The target is a bacterial cupin type-1 domain-containing protein: MKNIVCENEVEVQHLPGRDLQWLFTPEQNVSEAFSMNVVVIKPGCTVTPAHSHPEKEEVIYIVDGSGKTYINGYIYDVCKGTAVLFPKKSIHMLRNTGEVDMKVVCFFTPQATLADYEFHEQVVFPE

The starting design is a 65-residue minibinder: GSRFRRIRRMLRSIRRMPKEQREAVVGMFRYAIRKGRKLFKKGLKKRFDATDEDYERFAEEIRKM

The two are predicted to dock like this:
């Protein structure tokens, strides 16, 4: 069982506008309660498409940077030190509106995989 | 099987996404497939009532995108 994970030991997924690293996943058998990833969003970029997870809650914490989050039609400003709860089934997105990378820690409970995602590509931030 | 239709509908939806969205979704699926994520496979099969064969067809289609 591996209780400690350093980011530099984890392969980075290079996605459009963001980098993603899963630190604790169900497949590693490290935790039964949650899964956890880190996302780094480049300036001006949005985590797209909008998505939801019908049976999972997600909490994100903004480690650095600033931007906006969309939750079920409502838009909120977020910055360093902000925690956001995405309830089960909520349609959500996160956008970096700043000039520096936005670093975000994301927790899912119960544990989540990509199989839990529903995509809502028609949902976009207004211009 | 006949249940591959639901997966095929999802694949078609992904193909019609705007480029940036499609690349993000395909990238995440390719990563999960390449890593052999067993709980991802189990979850996808359960969500779509799919067989192992259906999953392998899905994986091949994702790799082609």
């Amino acid at each position: 069982m591996k209780n400690i994970v350093c980011e530099n030991e984890v392969e980075v997924q290079h996605l459009p506008g963001r980098d993603l690293q899963w630190l604790f996943t169900p497949e590693q058998n490290v935790s039964e309660a949650f899964s956890m990833n880190v996302v780094v969003i480049k300036p001006g970029c949005t985590v797209t498409p909008a998505h939801s997870h019908p049976e999972k809650e997600e909490v994100i914490y903004i480690v650095d940077g600033s931007g906006k989050t969309y939750i079920n039609g409502y838009i909120y400003d977020v910055c360093k030190g902000t925690a956001v709860l995405f309830p089960k089934k909520s349609i959500h997105m996160l956008r970096n509106t700043g000039e520096v990378d936005m670093k975000v820690v994301c927790f899912f409970t119960p544990q989540a995989t990509l199989a839990d995602y529903e995509f809502h590509e028609q949902v976009v931030f207004p211009e | 099987g006949s249940r591959f239709r639901r997966i095929r509908r999802m694949l078609r939806s992904i193909r019609r996404m705007p480029k940036e969205q499609r690349e993000a979704v395909v990238g995440m699926f390719r990563y999960a497939i390449r890593k052999g994520r067993k709980l991802f496979k189990k979850g996808l099969k359960k969500r779509f009532d799919a067989t192992d064969e259906d999953y392998e067809r899905f994986a091949e289609e994702i790799r082609k995108m």

The site offers nonpolar surfaces at target L15, P16, P49, L114 and F119, along with acidic side chains at target E11, E27, E118 and E121. The binder meets it mainly through helix 2, with help from helices 1 and 3 and the connecting loops. All structures and binding effects here are computed, not measured. Changes always refer to the binder, and target residues are labelled as such.

## Candidate 1

Q: In the starting design, F29 in helix 2 rests against target L114 and F119, while R47 in helix 3 hydrogen-bonds to the target backbone at A115 and Y117. Does F29Y with R47K strengthen binding?

A: Yes, predicted binding strengthens, and this becomes the current lead. Those contacts persist, and K47 adds a salt bridge to target E118. That charge pair may explain the gain, though neither change is tested alone.

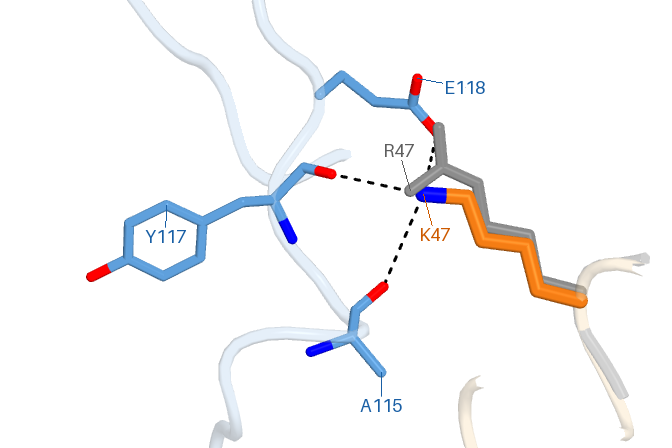
R47K beside target A115, Y117 and E118, with the old side chain gray, the new one orange and target residues blue. These views use one predicted model apiece and draw its polar contacts as dashes; a bond that most other predictions lack is treated as absent in the text.

## Candidate 2

Q: L39 in helix 3 lies against target P26 and E27, and its backbone hydrogen-bonds to the latter. Would L39A make the binder better?

A: Probably, yes; it is predicted to bind better and joins the current lead. Alanine keeps the backbone bond and the contact with target P26, suggesting that leucine's bulk is unnecessary beside this target helix.

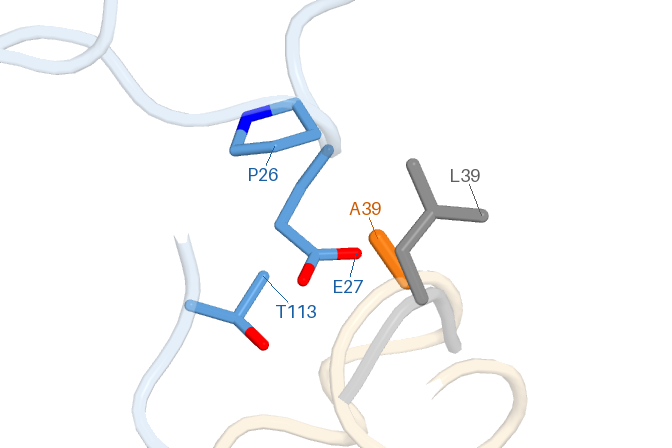
L39A beside target P26, E27 and T113.

## Candidate 3

Q: In helix 2, E20 touches target P16, and Q21 touches target P49 and E121. Loop residue R37 and the backbone of K38 in helix 3 both engage target E27. I'm tempted to drop the combination of E20Q, Q21V, R37M and K38R. Would that mean missing a better binder?

A: No, drop it; predicted binding declines. Both contacts with target E27 survive, but Q20 only grazes target P16 and V21 loses target E121. Thinner contact along helix 2 may be responsible.

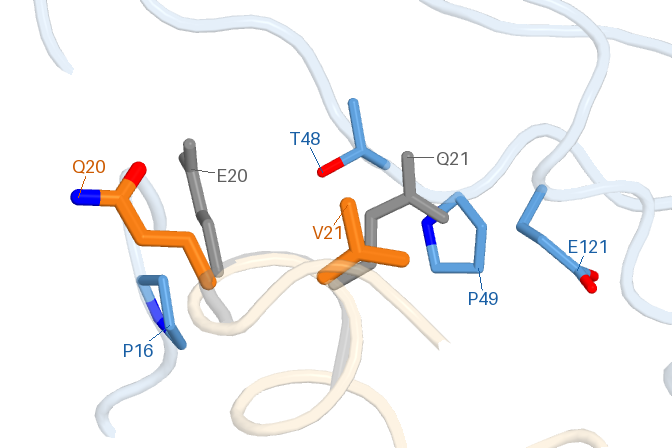
Q21V and E20Q near target P16, P49 and E121.

## Candidate 4

Q: Along helix 2, E20 meets target P16, and M28 nestles among target L15, L20, L114 and F119. Y31 touches target E11 and Q13, while K35 pairs with target E11. True or false: E20R, M28F, Y31F and K35A together would cost some binding.

A: True, much of the predicted binding is lost. A35 cannot form the salt bridge, and R20 hardly reaches target P16. F31 keeps tyrosine's partners and F28 adds target Y117, but Y29 loses target L114. The missing charge pair and disturbed packing could both contribute.

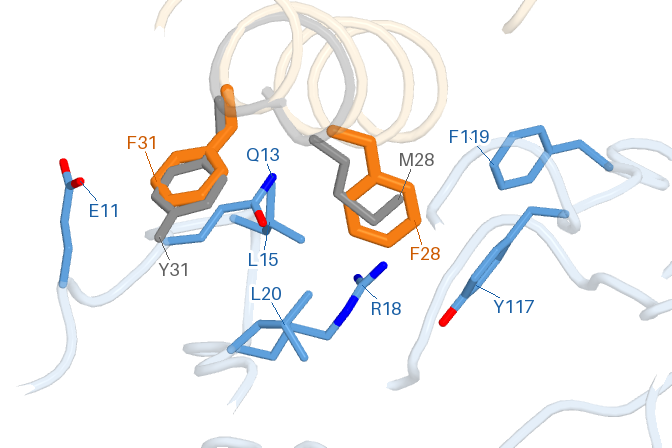
M28F and Y31F among target E11, Q13, L15, Y117 and F119.

## Candidate 5

Q: In helix 2, V25 contacts target P49 and F119, and G27 skims target Q13 and L15. A39 meets target P26 and E27, while K47 bonds to target A115, Y117 and E118. Does combining V25D, G27L, A39T and K47Y strengthen binding?

A: No, predicted binding gets far weaker. The binder cannot be placed reliably, so its new contacts are unknown. Plausible penalties are putting aspartate against a nonpolar patch and removing lysine's charge.

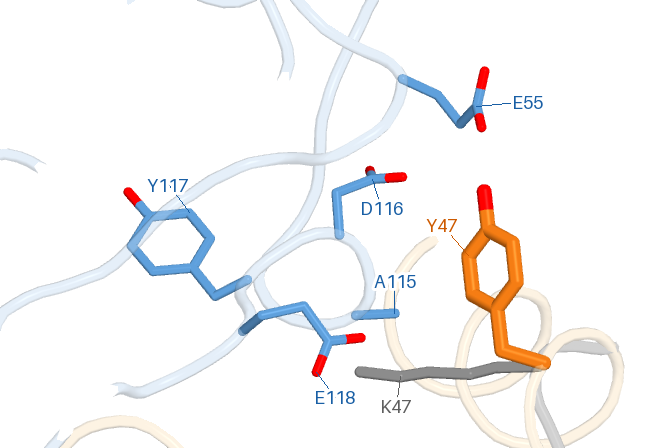
K47Y near target A115, Y117 and E118, with the variant laid onto the earlier design's pose.

## Candidate 6

Q: G36, in the loop after helix 2, has no lasting contact with the target. Would G36E make the binder better?

A: Probably not; predicted binding looks about unchanged, so glycine stays. E36 hydrogen-bonds to target T25 but brings negative charge near target E27, which loses its bond to the binder's F40 backbone. These effects may cancel.

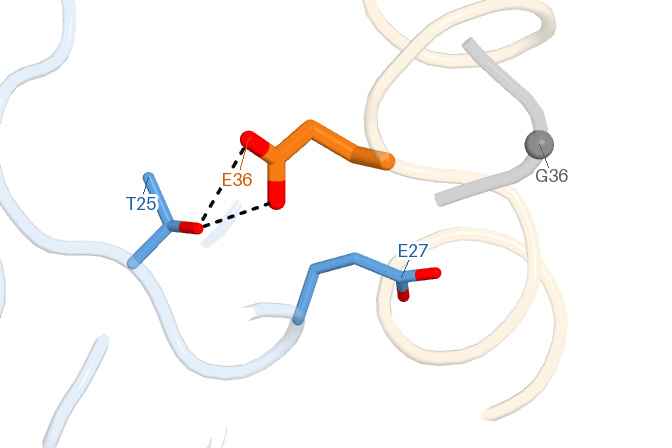
G36E near target T25 and E27, with the old binder laid onto the new pose.

## Candidate 7

Q: Loop residue M17 touches target E121, and R34 in helix 2 pairs with target E11. In helix 3, A39 and F40 both bond to target E27 through their backbones and together cover target P26, L114 and A115. Would skipping the set M17R, R34W, A39L and F40L mean missing a better binder?

A: No, skip it; predicted binding falls sharply, and no dependable pose emerges. Losing the R34 charge and the F40 ring may both hurt, and A39L undoes an earlier gain.

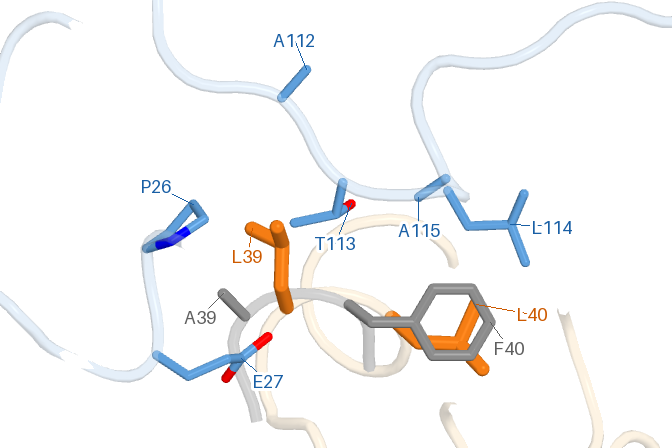
A39L and F40L near target P26, E27, L114 and A115, with the variant laid onto the earlier design's pose.

## Candidate 8

Q: In helix 2, Q21 sits against target P49 and E121, and Y31 against target E11 and Q13. True or false: Q21N with Y31K would cost some binding.

A: True, and the predicted loss is large. The binder's placement is too uncertain for contacts to explain it. One possibility is that a flexible lysine replaces the ring poorly, despite the acidic target E11 nearby.

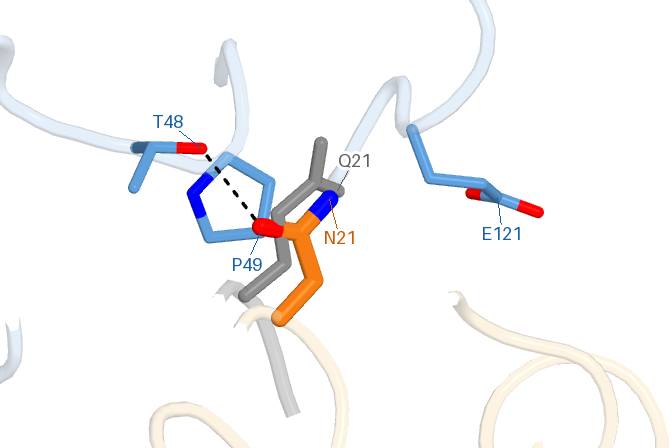
Q21N beside target T48, P49 and E121.

## Candidate 9

Q: S13 in helix 1 hydrogen-bonds to target E121. V25 contacts target P49 and F119, G27 skims target Q13 and L15, and Y31 meets target E11 and Q13. Does combining S13I, V25Y, G27L and Y31W strengthen binding?

A: No, computed binding gets much weaker. Y25 additionally reaches target L114 and Y117, and L27 settles on target L15. However, I13 loses the hydrogen bond, W31 loses target E11, and M28 loses target F119. So much added bulk may disrupt the fit of helix 2.

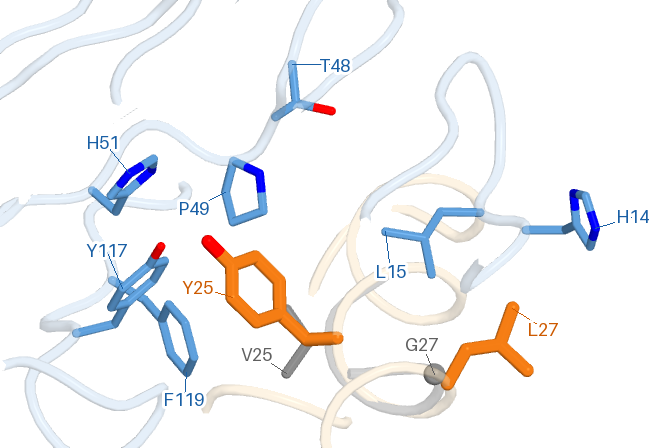
V25Y and G27L near target L15, P49, Y117 and F119.

## Candidate 10

Q: In helix 2, Q21 touches target P49 and E121, A24 touches target P16, and Y29 touches target L114 and F119. K47 pairs with target E118. Would Q21E, A24Q, Y29W and K47R together make the binder better?

A: Probably not; the prediction looks far worse. New hydrogen bonds include E21 to target T48, Q24 to target R18, and W29 to the backbone of target L114. Yet R47 lacks the salt bridge, and E20 leaves target P16. The new bonds may not repay the cost of stripping water from polar groups.

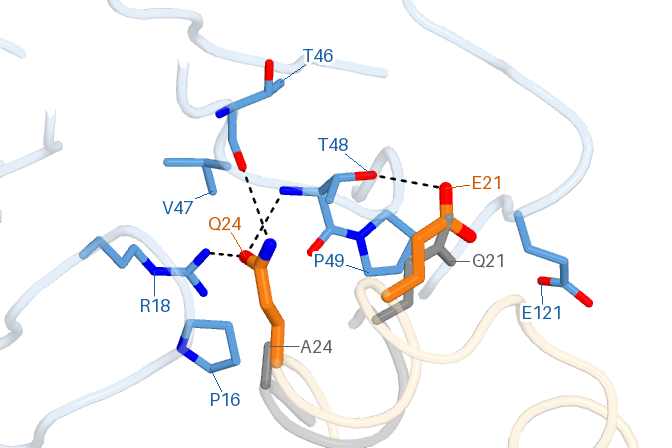
A24Q and Q21E near target P16, R18, T46, T48 and P49.

## Candidate 11

Q: In helix 1, M10 makes no consistent contact and S13 hydrogen-bonds to target E121. Q21 touches target P49 and E121, and R37 touches target E27. I'm tempted to drop the set M10E, S13K, Q21S and R37E. Would I miss a better binder?

A: Yes, keep it; it is predicted to bind better and becomes the current lead. K13 forms a salt bridge with target E121 and a hydrogen bond to the backbone of target F119, which E10 grazes. S21 retains target P49, and E37 retains target E27. The K13 contacts may outweigh the loss of K47's salt bridge, but no change is isolated.

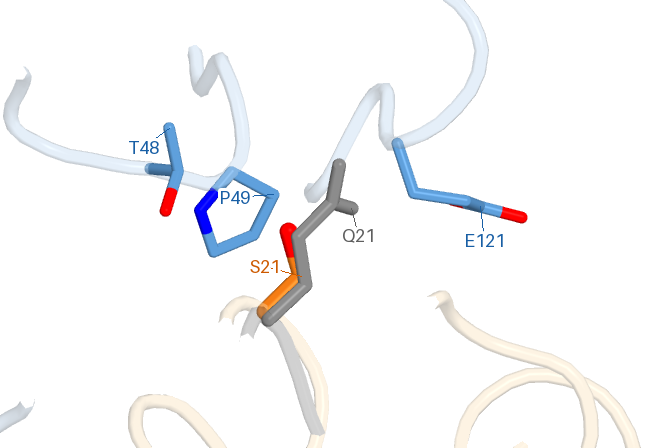
Q21S beside target T48, P49 and E121.

## Candidate 12

Q: E10 grazes target F119, A24 touches target P16, Y31 meets target E11 and Q13, and E37 lies against target E27. True or false: E10P, A24V, Y31H and E37G together would cost some binding.

A: False; predicted binding improves, and all four enter the current lead. V24 spans target P16, R18 and P49, H31 hydrogen-bonds to target Q13, and K47 regains its salt bridge. P10 and G37 make little or no contact. Fuller packing at position 24 and less negative charge near target E27 may both help.

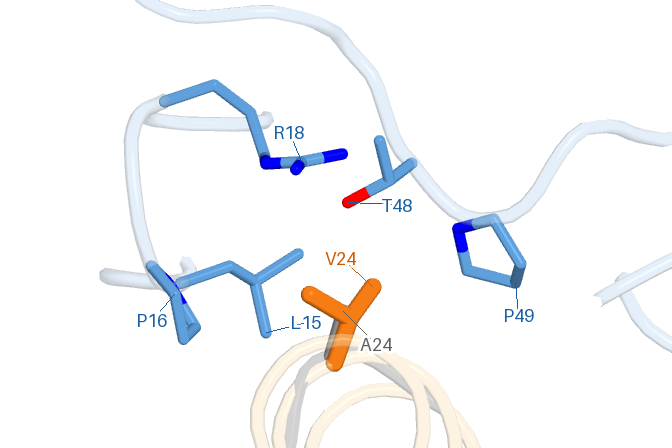
A24V among target P16, R18 and P49.

## Candidate 13

Q: Loop residue M17 now rests on target F119 and E121, and V24 on target P16, R18 and P49. Does M17K with V24A strengthen binding?

A: No, modelled binding gets far weaker, with no trustworthy pose. Earlier leads tolerate A24, so suspicion falls on placing a charge at position 17, beside the ring of target F119. Candidate 7 fits that reading, though neither candidate isolates it.

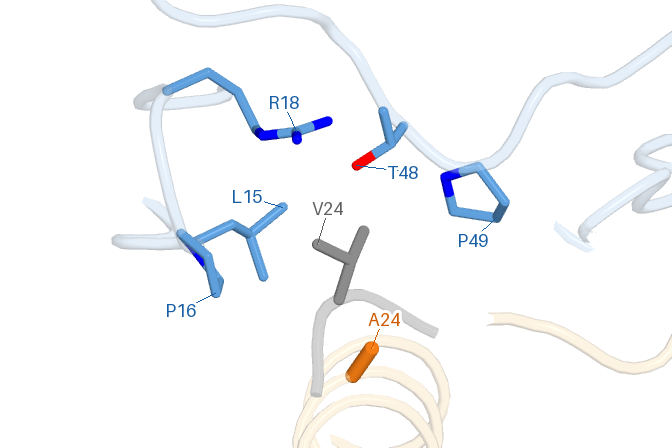
V24A near target P16, R18 and P49, with the variant laid onto the earlier design's pose.

## Candidate 14

Q: E23 in helix 2 only brushes target P16. Would E23L make the binder better?

A: Probably not; predicted binding looks much the same, and E23 stays. Leucine makes equally faint contact, suggesting that this position is too peripheral to reward a nonpolar side chain.

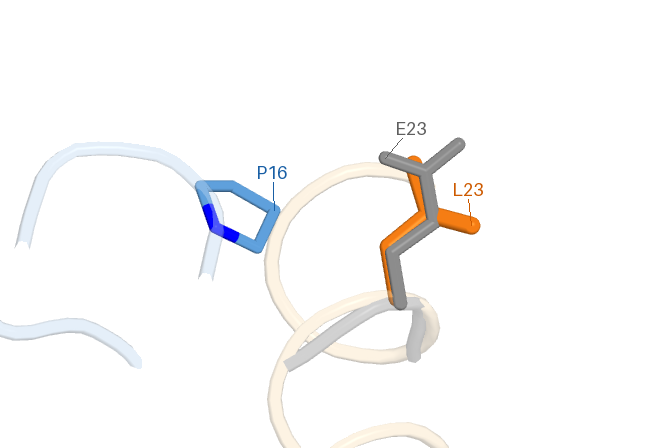
E23L beside target P16.

## Candidate 15

Q: In helix 3, F40 covers target T113, L114 and A115, while K47 bonds to target Y117 and E118. Would dropping the pair F40Q and K47F mean missing a better binder?

A: No, drop it; expected binding declines steeply. Q40 keeps its backbone bond to target E27 but trades the ring's packing for a hydrogen bond to the backbone of target L114. F47 merely brushes target A115. Helix 3 seems to lose both a nonpolar anchor and a charged one.

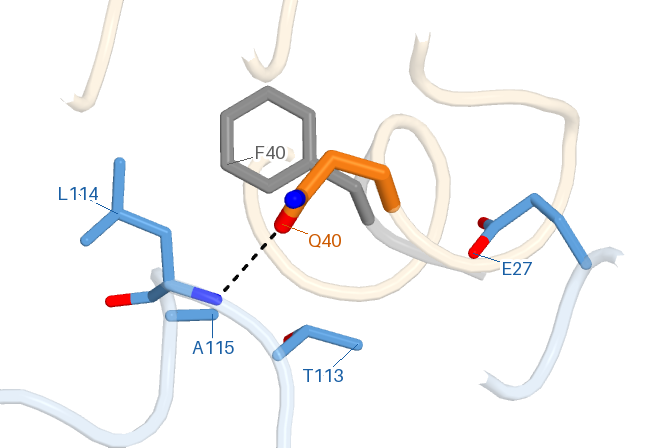
F40Q beside target E27, T113, L114 and A115.

## Candidate 16

Q: K13 in helix 1 engages target F119 and E121, and E20 in helix 2 touches target P16. True or false: K13G with E20Q would cost some binding.

A: True, predicted binding weakens. Q20 still touches target P16, but G13 keeps none of lysine's contacts, and H31 loses its hydrogen bond to target Q13. Removing lysine is the likelier cause, although E20Q also appears in the weaker candidate 3.

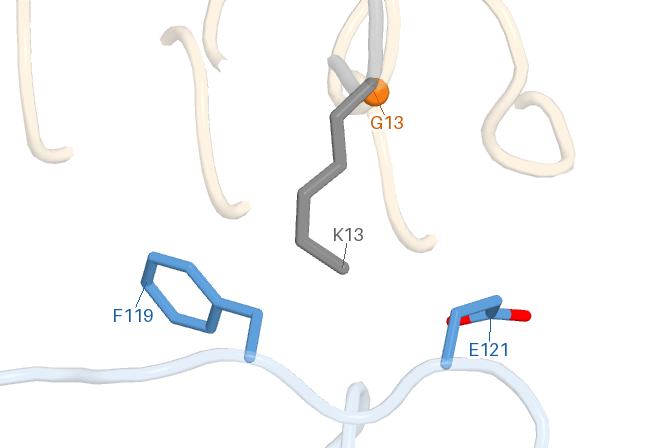
K13G beside target F119 and E121.

## Candidate 17

Q: S21 touches target P49, V24 spans target P16, R18 and P49, H31 bonds to target Q13, and G37 skims target E27. Does combining S21N, V24S, H31Y and G37E strengthen binding?

A: No, predicted binding gets weaker. N21 and S24 gain hydrogen bonds to target T48, but S24 packs less widely than valine, and Y31 lacks histidine's hydrogen bond. E37 puts like charge near target E27, which loses its bond to the binder's F40 backbone. Reduced packing and repulsion plausibly outweigh the new bonds.

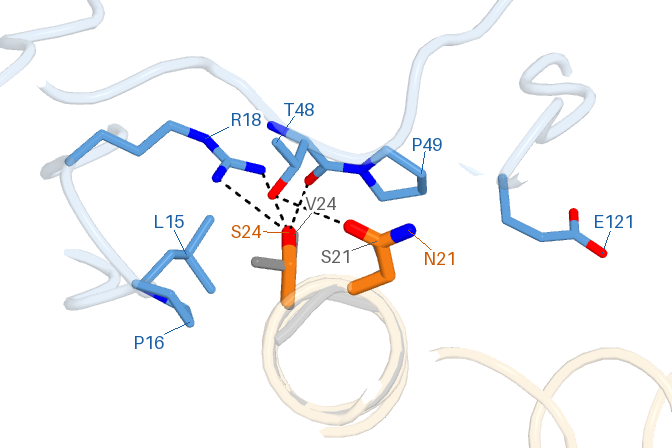
V24S and S21N near target P16, R18, T48 and P49.

## The resulting design

Candidate 12 is the best overall, and is predicted to bind far better than the start: GSRFRRIRRPLRKIRRMPKESREVVVGMYRHAIRKGGKAFKKGLKKKFDATDEDYERFAEEIRKM

It carries M10P, S13K, Q21S, A24V, F29Y, Y31H, R37G, L39A and R47K.

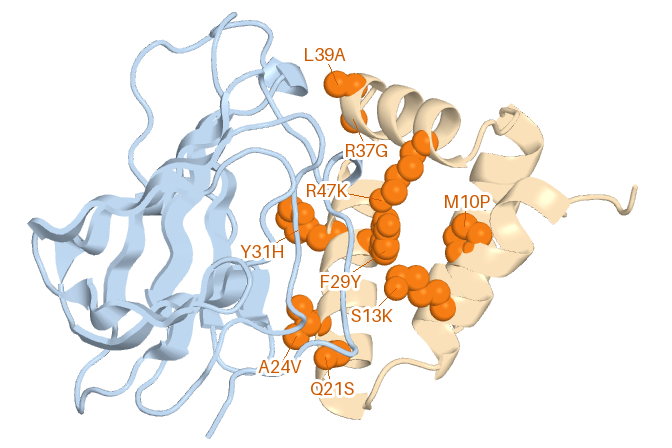
The final complex, with the target pale blue, the binder pale orange and side chains that differ from the start as orange spheres.

## What this target wants

The predictions favor a nonpolar center of moderate bulk. Binder M17, V24, V25, M28 and Y29 cover target L15, P16, P49, L114 and F119. In helix 3, they favor a small A39 beside target P26 and an aromatic F40 over target T113 to A115, with backbone hydrogen bonds to target E27.

Around that center, they favor positive side chains matched to target acids: K13 with target E121, R34 and K35 with target E11, and K47 with target E118. H31 supplies a ring that can hydrogen-bond to target Q13.

The predictions argue against charge at binder positions 17 and 25, polar replacements at 24 and 40, several bulky additions to helix 2 at once, and removal of the salt bridges. Most of these lessons come from grouped changes, and only L39A is shown to improve predicted binding on its own.